Scientist: One aspartate stands out in this site, a negative charge on a helix beside a run of methionines, valines and a leucine. It belongs to the acyl-coenzyme A thioesterase THEM4 from Actinomycetes, possibly just one domain of it, and our binder is an 82-residue miniprotein.

The target sequence: MVAVHVFDGRHRGAPGIAHGGAVVTVLDDMVGMLLYVVGEMAVTRKLDTEFFAPVLLGTRYEVSADLVSRTGRKLKVRAELREATTGQRVASAVGLFIVVTLEHFTSTLGKSSPNHVVETAIPQQVSDHDDTPTTH

The starting binder: DEERRLLFLIARFFMYRHAERRGVPPVVFEVDFSREDGRLRLVAESERAGVTLDLELEDDVVNVSINGRPYMEIFADSLLAQ

Predicted complex (target, then binder):
Amino acid sequence: MVAVHVFDGRHRGAPGIAHGGAVVTVLDDMVGMLLYVVGEMAVTRKLDTEFFAPVLLGTRYEVSADLVSRTGRKLKVRAELREATTGQRVASAVGLFIVVTLEHFTSTLGKSSPNHVVETAIPQQVSDHDDTPTTH
Amino acid sequence: DEERRLLFLIARFFMYRHAERRGVPPVVFEVDFSREDGRLRLVAESERAGVTLDLELEDDVVNVSINGRPYMEIFADSLLAQ
């Protein structure tokens, strides 16, 4: 999955440089969107980020994300941020995500036209523990 | 259609993320689709979350704007290939 992002002055750290939190947010959005669109409802448990070079305001960056592996409800995902013209890698992340159930995705439909939909986004329930009984 | 479904999924994802970041549960939002000159556009709005999403699909690129500011250009083929 690939997208382009440009950091603006609202996310400034040092002069001309994007704040590290803004970079993490873009990487997390990219990973979350990858999982969401492929039908995996997951929440971030961990996102390990590395910075290799300053991330510049006003510069076009390619953001890429790939699913690395799945073990039960745990998803491992990798994302990278690269300068669009040079290909220079400026940041990367490796994330761990926990799959949650689809049962909380009930939406109230039937009050909308084909070109007008009312949708309710309900936060998924997240457990730090597997809800499947493990004893016996 | 597949294009409308793609824009809706992207819009729902970003609406969810903005609601989560603002601590606003559950988000009710309105979605409007339109076509103009071969471009498919989706506008999603939630007053409670304080967000307007504008998504436009043109030439395999989904242009995402949040509250009138460009946020991301998503290559649709790279997403559909997942």

Colleague: The structures and binding effects we discuss are all inferred by computation, and none is observed. That aspartate is target Asp29. The binder's first helix lies across it, the binder's last strand pairs with the target's first, and a short closing helix sits near target Met1 and Val37. Each candidate is compared with the parent, the best design so far.

Scientist: What comes of changing binder Phe14 to Tyr and Glu30 to Leu?

Colleague: The candidate is level with the parent in silico, so neither change is kept. In the first helix, Tyr14 retains target Met33 but leaves Asp29. In the first strand, Glu30 rests against target His116, whereas Leu30 only grazes Ile122. Contacts come and go elsewhere as the binder moves, perhaps cancelling out.

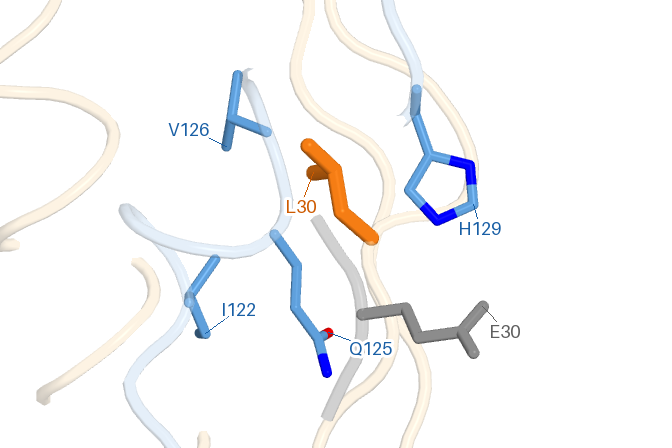
Glu30 to Leu near target Ile122 and Gln125, with the old side chain gray, the new one orange and target residues blue. Each close-up shows one of several predicted models, with close polar atoms joined by dashes; some don't hold up in repeat predictions, and the text doesn't count them.

Scientist: And Gln82 to Ile, at the binder's very end?

Colleague: That outperforms the parent in silico and takes its place. Glutamine lies against target Leu34 and Val38, while isoleucine also reaches Met1 and Val37. This patch is all hydrocarbon and sulfur, so a branched nonpolar side chain probably suits it better than an amide.

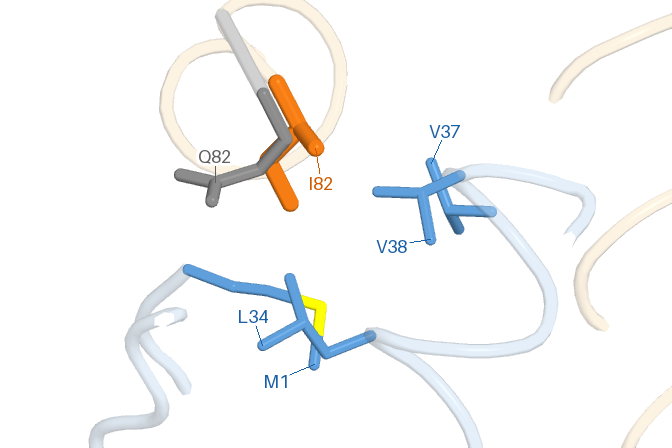
Gln82 to Ile among target Met1, Leu34, Val37 and Val38.

Scientist: How about Tyr71 to Lys with Glu73 to Val, in the last strand?

Colleague: The pair underperforms by a wide margin in silico. The backbone hydrogen bonds survive, and Lys71 forms a salt bridge with target Asp29, but the ring's packing against target His5 and Val26 is gone. Val73 gives up both the salt bridge to target Arg60 and side-chain contact with Val4. Either loss could be responsible.

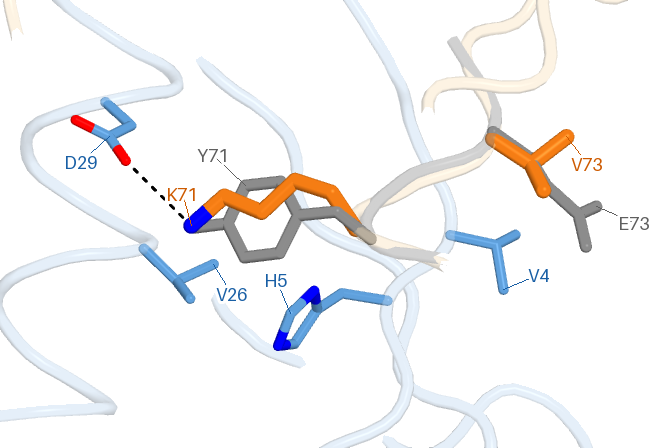
Tyr71 to Lys and Glu73 to Val, with target Val4, His5, Val26 and Asp29.

Scientist: What does Phe75 to Asn do, further along that strand?

Colleague: It underperforms in silico. Asparagine keeps the backbone bond to target Val2, but loses the ring's cover of Val2, Ala3 and Val4. Strand pairing seems to benefit from a broad hydrophobic side chain lying over it.

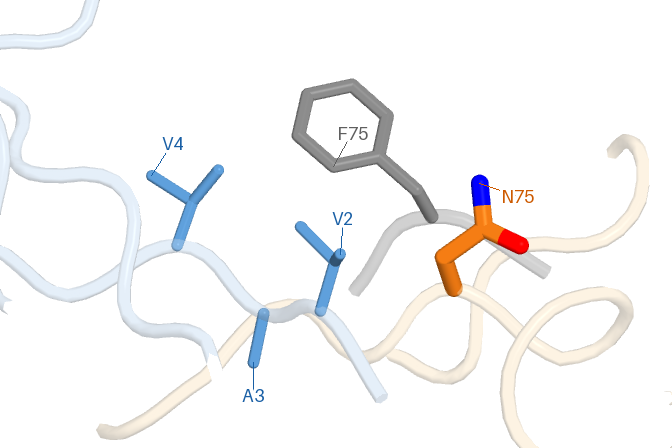
Phe75 to Asn beside target Val2, Ala3 and Val4.

Scientist: Suppose we change Phe29 to Lys and Leu79 to Phe?

Colleague: In silico it is a draw, and the parent stays. The binder's loop loses its contact between Phe29 and target Thr120. In the closing helix, Phe79 adds target Met33 to the Met1 and Val37 that leucine covers. The effects may offset each other, or both may be small.

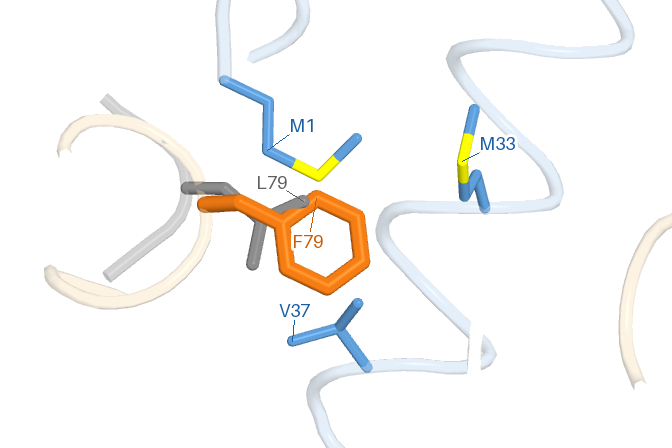
Leu79 to Phe with target Met1, Met33 and Val37.

Scientist: What about Ile82 to Met?

Colleague: This candidate underperforms the parent in silico. Methionine still meets target Met1, Leu34 and Val38, but misses Val37. Being nonpolar is apparently not enough, and isoleucine's compact, branched shape may fit better than a flexible chain.

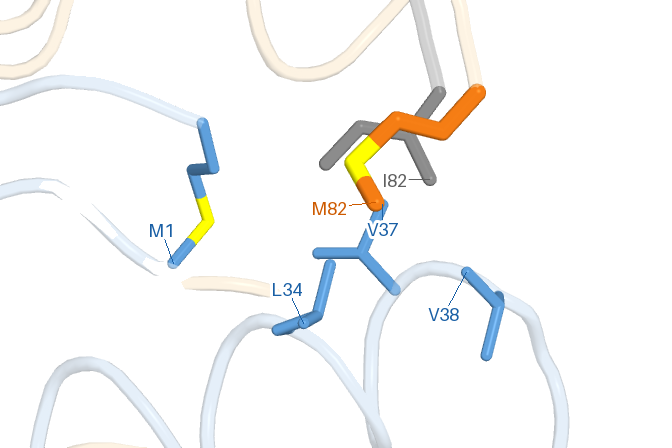
Ile82 to Met among target Met1, Leu34, Val37 and Val38.

Scientist: How do Arg12 to Met and Phe75 to Leu fare?

Colleague: Together they underperform in silico. In the first helix, position 12 only brushes target Tyr36 and the target's tail with either side chain. Leu75 keeps target Val2 but lets go of Ala3 and Val4. That echoes the asparagine result and makes the missing ring a suspect, though the changes aren't separated.

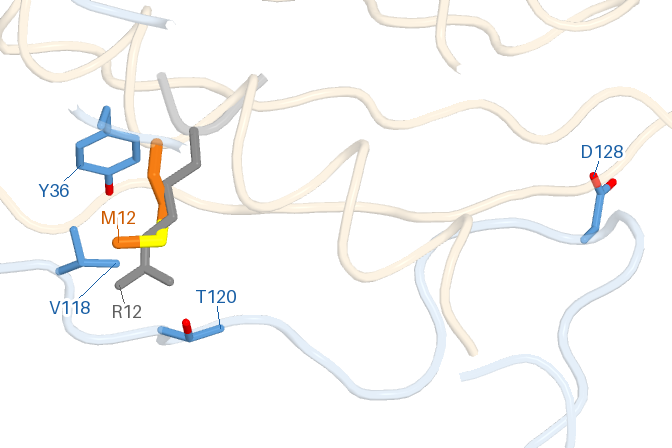
Arg12 to Met near target Tyr36, Val118 and Thr120.

Scientist: And Phe13 to Met with Arg17 to Asn, both in the first helix?

Colleague: They underperform heavily in silico. Met13 touches the same target residues as the ring: Asp29, Gly32, Met33 and Tyr36. Asn17 replaces arginine's salt bridges to target Asp28 and Asp29 with a hydrogen bond to Asp29, and binder Arg21 loses its bridge too. Leaving those acids without positive partners is a plausible cost, though the ring's shape may also count.

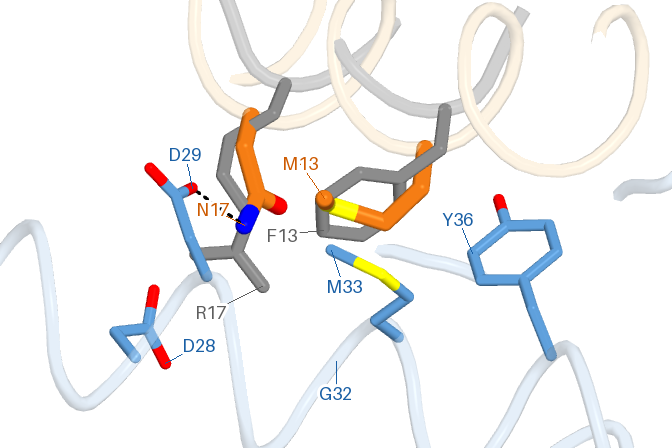
Phe13 to Met and Arg17 to Asn, with target Asp28, Asp29, Gly32, Met33 and Tyr36.

Scientist: Where do Arg21 to Glu and Tyr71 to Phe leave us?

Colleague: With a candidate that underperforms the parent severely in silico. Both changes remove a partner of target Asp29. Glu21 swaps a salt bridge for a like charge with no lasting contact. Phe71 lacks the hydroxyl that can hydrogen bond to the aspartate, and it also loses target Val26. How the blame divides is unknown.

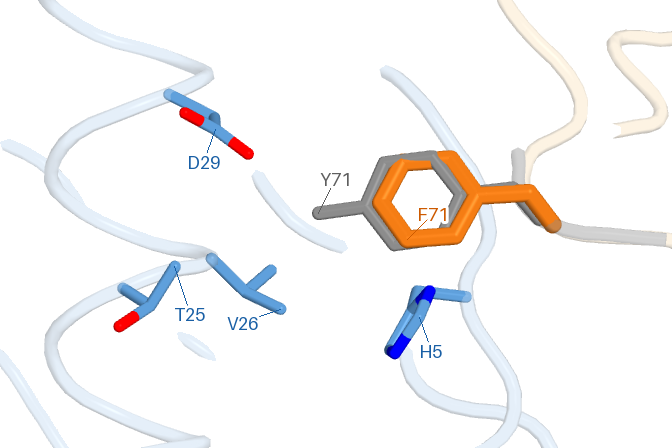
Tyr71 to Phe with target His5, Val26 and Asp29.

Scientist: What happens with Phe13 to Tyr alone?

Colleague: It underperforms in silico. The ring keeps its neighbours and gains hydrogen bonds to the backbone of target Asp29 and Met33, while the binder moves and its Ile82 leaves target Val37. A helix backbone is largely hydrogen bonded already, so the hydroxyl may not repay the cost of burying it.

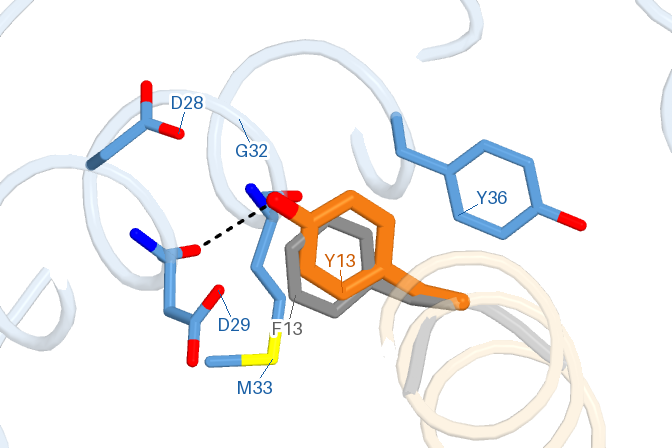
Phe13 to Tyr against target Asp29, Gly32, Met33 and Tyr36.

Scientist: How does the binder respond to Arg12 to Glu and Leu79 to Val?

Colleague: This one outperforms in silico, so both changes enter the parent. Where arginine only skims target Tyr36, Glu12 lies against it and forms a hydrogen bond. The smaller Val79 keeps target Met1 and Val37. The tyrosine contact is the visible gain, but the binder also resettles, and neither change can claim the credit alone.

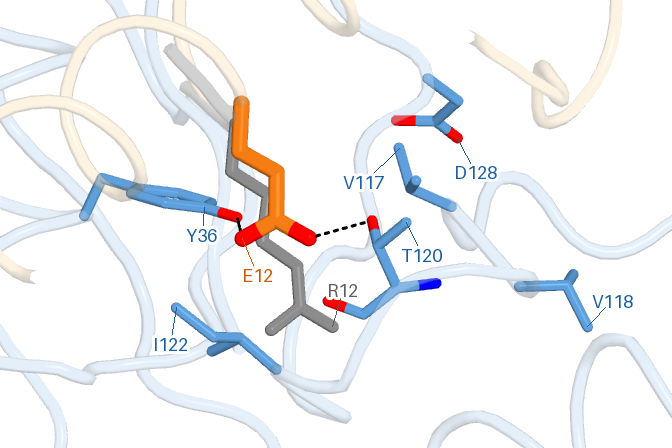
Arg12 to Glu beside target Tyr36, Val118 and Thr120.

Scientist: What of Phe75 to Leu together with Ser78 to Gln?

Colleague: In silico the candidate underperforms by a long way. Leu75 again loses target Ala3 and Val4. In the closing helix, Gln78 keeps serine's hydrogen bond to the backbone of target Val2 but loses Met1, and binder Ile82 slips off target Met1 and Leu34. A longer side chain at 78 may unseat that end, compounding the loss of the ring.

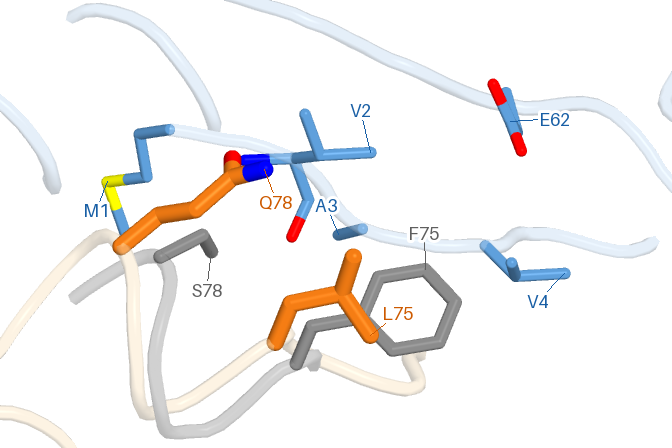
Phe75 to Leu and Ser78 to Gln along target Met1, Val2, Ala3 and Val4.

Scientist: And Glu12 to Ser with Glu20 to Gln?

Colleague: They match the parent in silico and aren't adopted. Ser12 still touches target Tyr36 without the hydrogen bond, and position 20, later in the same helix, stays clear of the target either way. That suggests the bond to the tyrosine is dispensable.

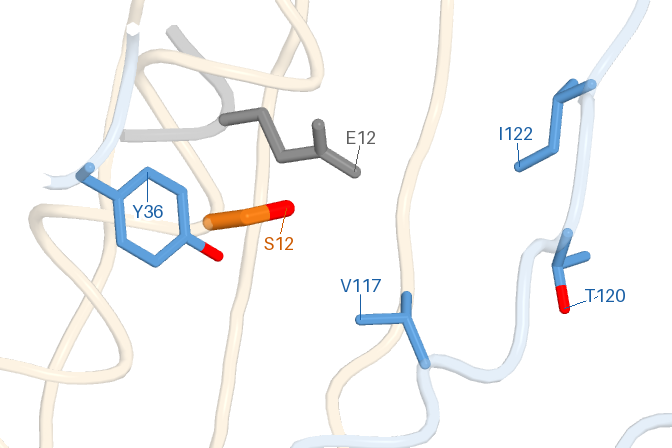
Glu12 to Ser near target Tyr36 and Thr120.

Scientist: What do Tyr16 to Arg and Arg17 to Lys bring?

Colleague: No clear change in silico, so the parent stands. Arg16 reaches target Tyr36, where tyrosine has no lasting partner. Lys17 keeps the salt bridge to target Asp28 but drops the one to Asp29. Retaining a positive charge may be enough, unless the new contact masks a loss.

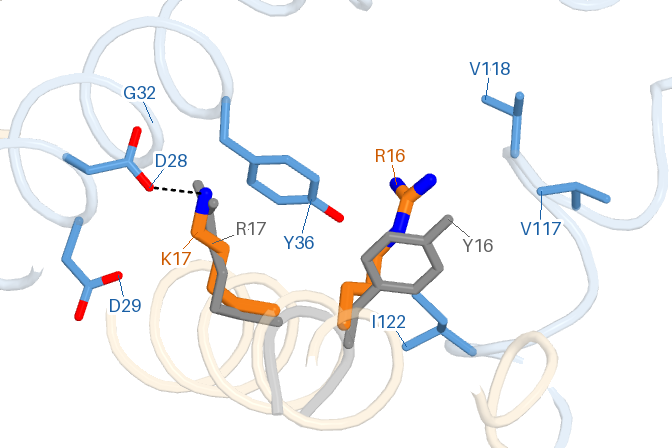
Tyr16 to Arg and Arg17 to Lys, with target Asp28, Asp29 and Tyr36.

Scientist: How about Leu9 to Val and Glu20 to Ser?

Colleague: The candidate ties in silico and is set aside. The shorter Val9, early in the first helix, holds target Tyr36 but not Val37, while Ser20 just grazes target Ile122 and Gln124. This edge of the interface looks tolerant.

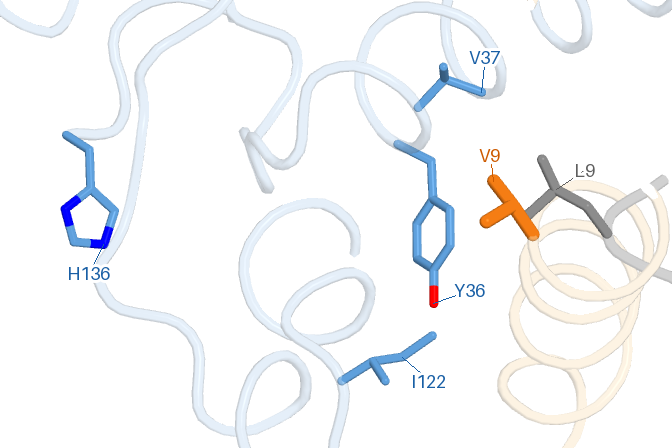
Leu9 to Val beside target Tyr36 and Val37.

Scientist: What about Pro26 to Arg, in the loop after that helix?

Colleague: It neither outperforms nor underperforms in silico, and proline stays. Arginine trades contact with target Val118 for a salt bridge to Glu119. The target's tail changes partners from model to model, so it may be too mobile to reward a new charge pair.

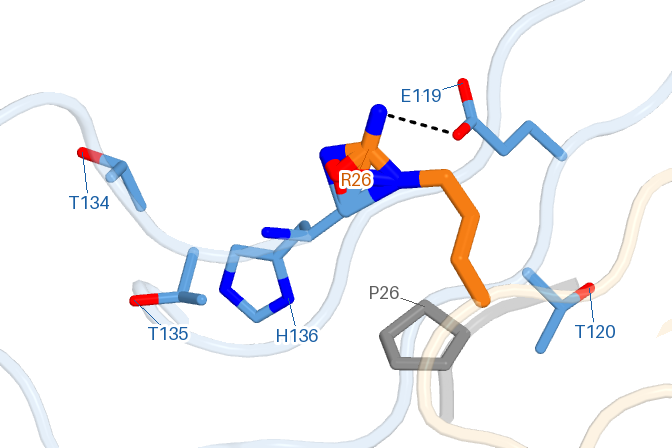
Pro26 to Arg near target Glu119 and Thr120.

Scientist: And Leu42 to Ile with Met72 to Leu?

Colleague: The pair outperforms the parent in silico, and both are carried forward. Position 42, in the second strand, stays away from the target. In the last strand, Leu72 keeps target Ala3 and exchanges Met30 for His5, while binder Ile82 loses target Val37. A snugger strand pairing or better internal packing could be behind the gain, but the contacts don't settle it.

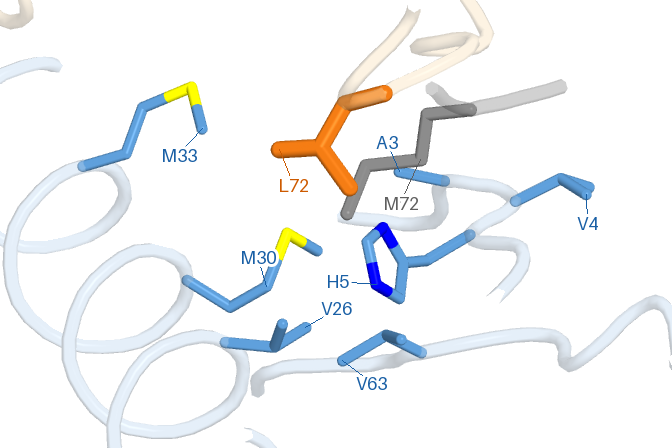
Met72 to Leu with target Ala3, His5 and Met30.

Scientist: What does Glu73 to Phe give?

Colleague: A candidate that underperforms in silico. Phenylalanine preserves the backbone bond and packing with target Val4 but cannot form the salt bridge to Arg60. Binder Leu9 also loses target Tyr36 and Val37. Since the earlier valine drops the same bridge, this position probably prefers an acid.

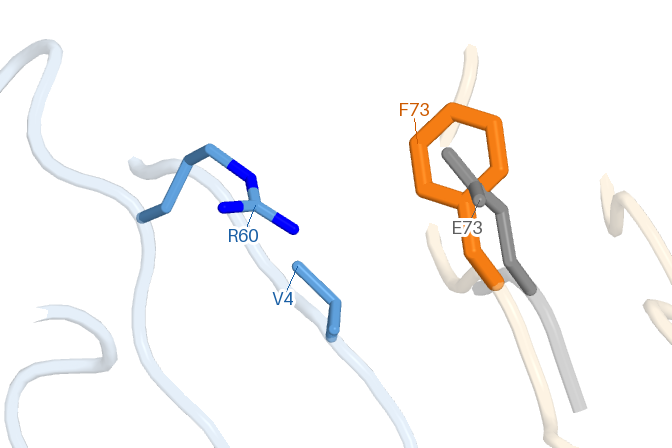
Glu73 to Phe beside target Val4 and Arg60.

Scientist: How do Glu12 to His and Arg17 to His compare?

Colleague: In silico, they underperform the parent. His12 keeps a hydrogen bond to target Tyr36 but leans on Phe105 instead. His17 offers target Asp28 and Asp29 hydrogen bonds in place of salt bridges, and binder Arg69 loses its bridge to target Asp8. Histidine is mostly neutral, so lost charge at 17 is a likely contributor, though it isn't isolated.

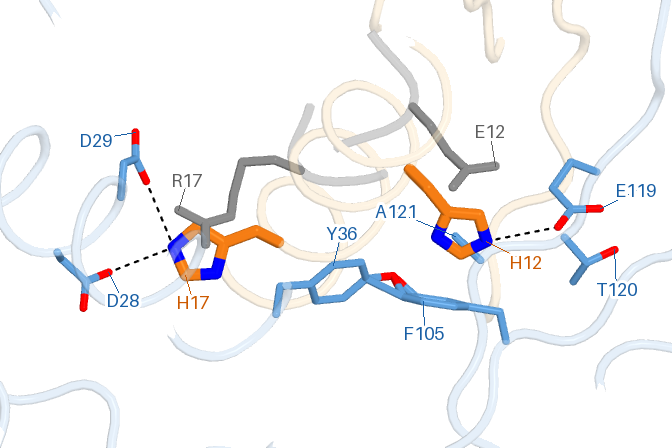
Glu12 to His and Arg17 to His, with target Asp28, Asp29, Tyr36 and Phe105.

Scientist: Which design comes out best overall?

Colleague: The one combining Gln82 to Ile, Arg12 to Glu, Leu79 to Val, Leu42 to Ile and Met72 to Leu. It far outperforms the start in silico, and its interface is predicted with confidence.

Its sequence: DEERRLLFLIAEFFMYRHAERRGVPPVVFEVDFSREDGRLRIVAESERAGVTLDLELEDDVVNVSINGRPYLEIFADSVLAI

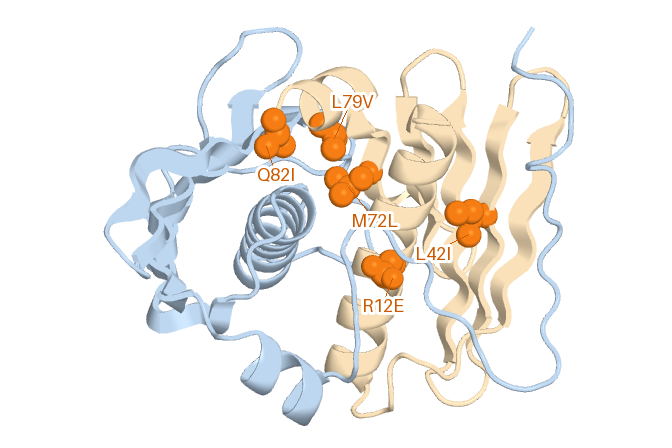
The whole final complex, with the target pale blue, the binder pale orange and side chains that differ from the start as orange spheres.

Scientist: So what does this target want from a binder?

Colleague: The predictions favor a strand paired with target Val2 to His5, carrying a broad ring at binder 75 and an acid at 73 facing target Arg60. With less certainty, because they change only in pairs, they favor tyrosine at 71, leucine at 72 and a small serine at 78. Around target Asp28 and Asp29, they favor positive side chains at binder 17 and 21, again judging from paired changes. Phenylalanine at binder 13 suits the surface by target Gly32 and Met33, and branched hydrophobes at 79 and 82 suit the patch around target Met1, Leu34 and Val37.

They argue against shrinking the ring at 75, adding a hydroxyl at 13, putting a long flexible side chain at 82, or stripping the charged partners from the aspartates and Arg60. New contacts with the target's tail bring no clear predicted gain in binding.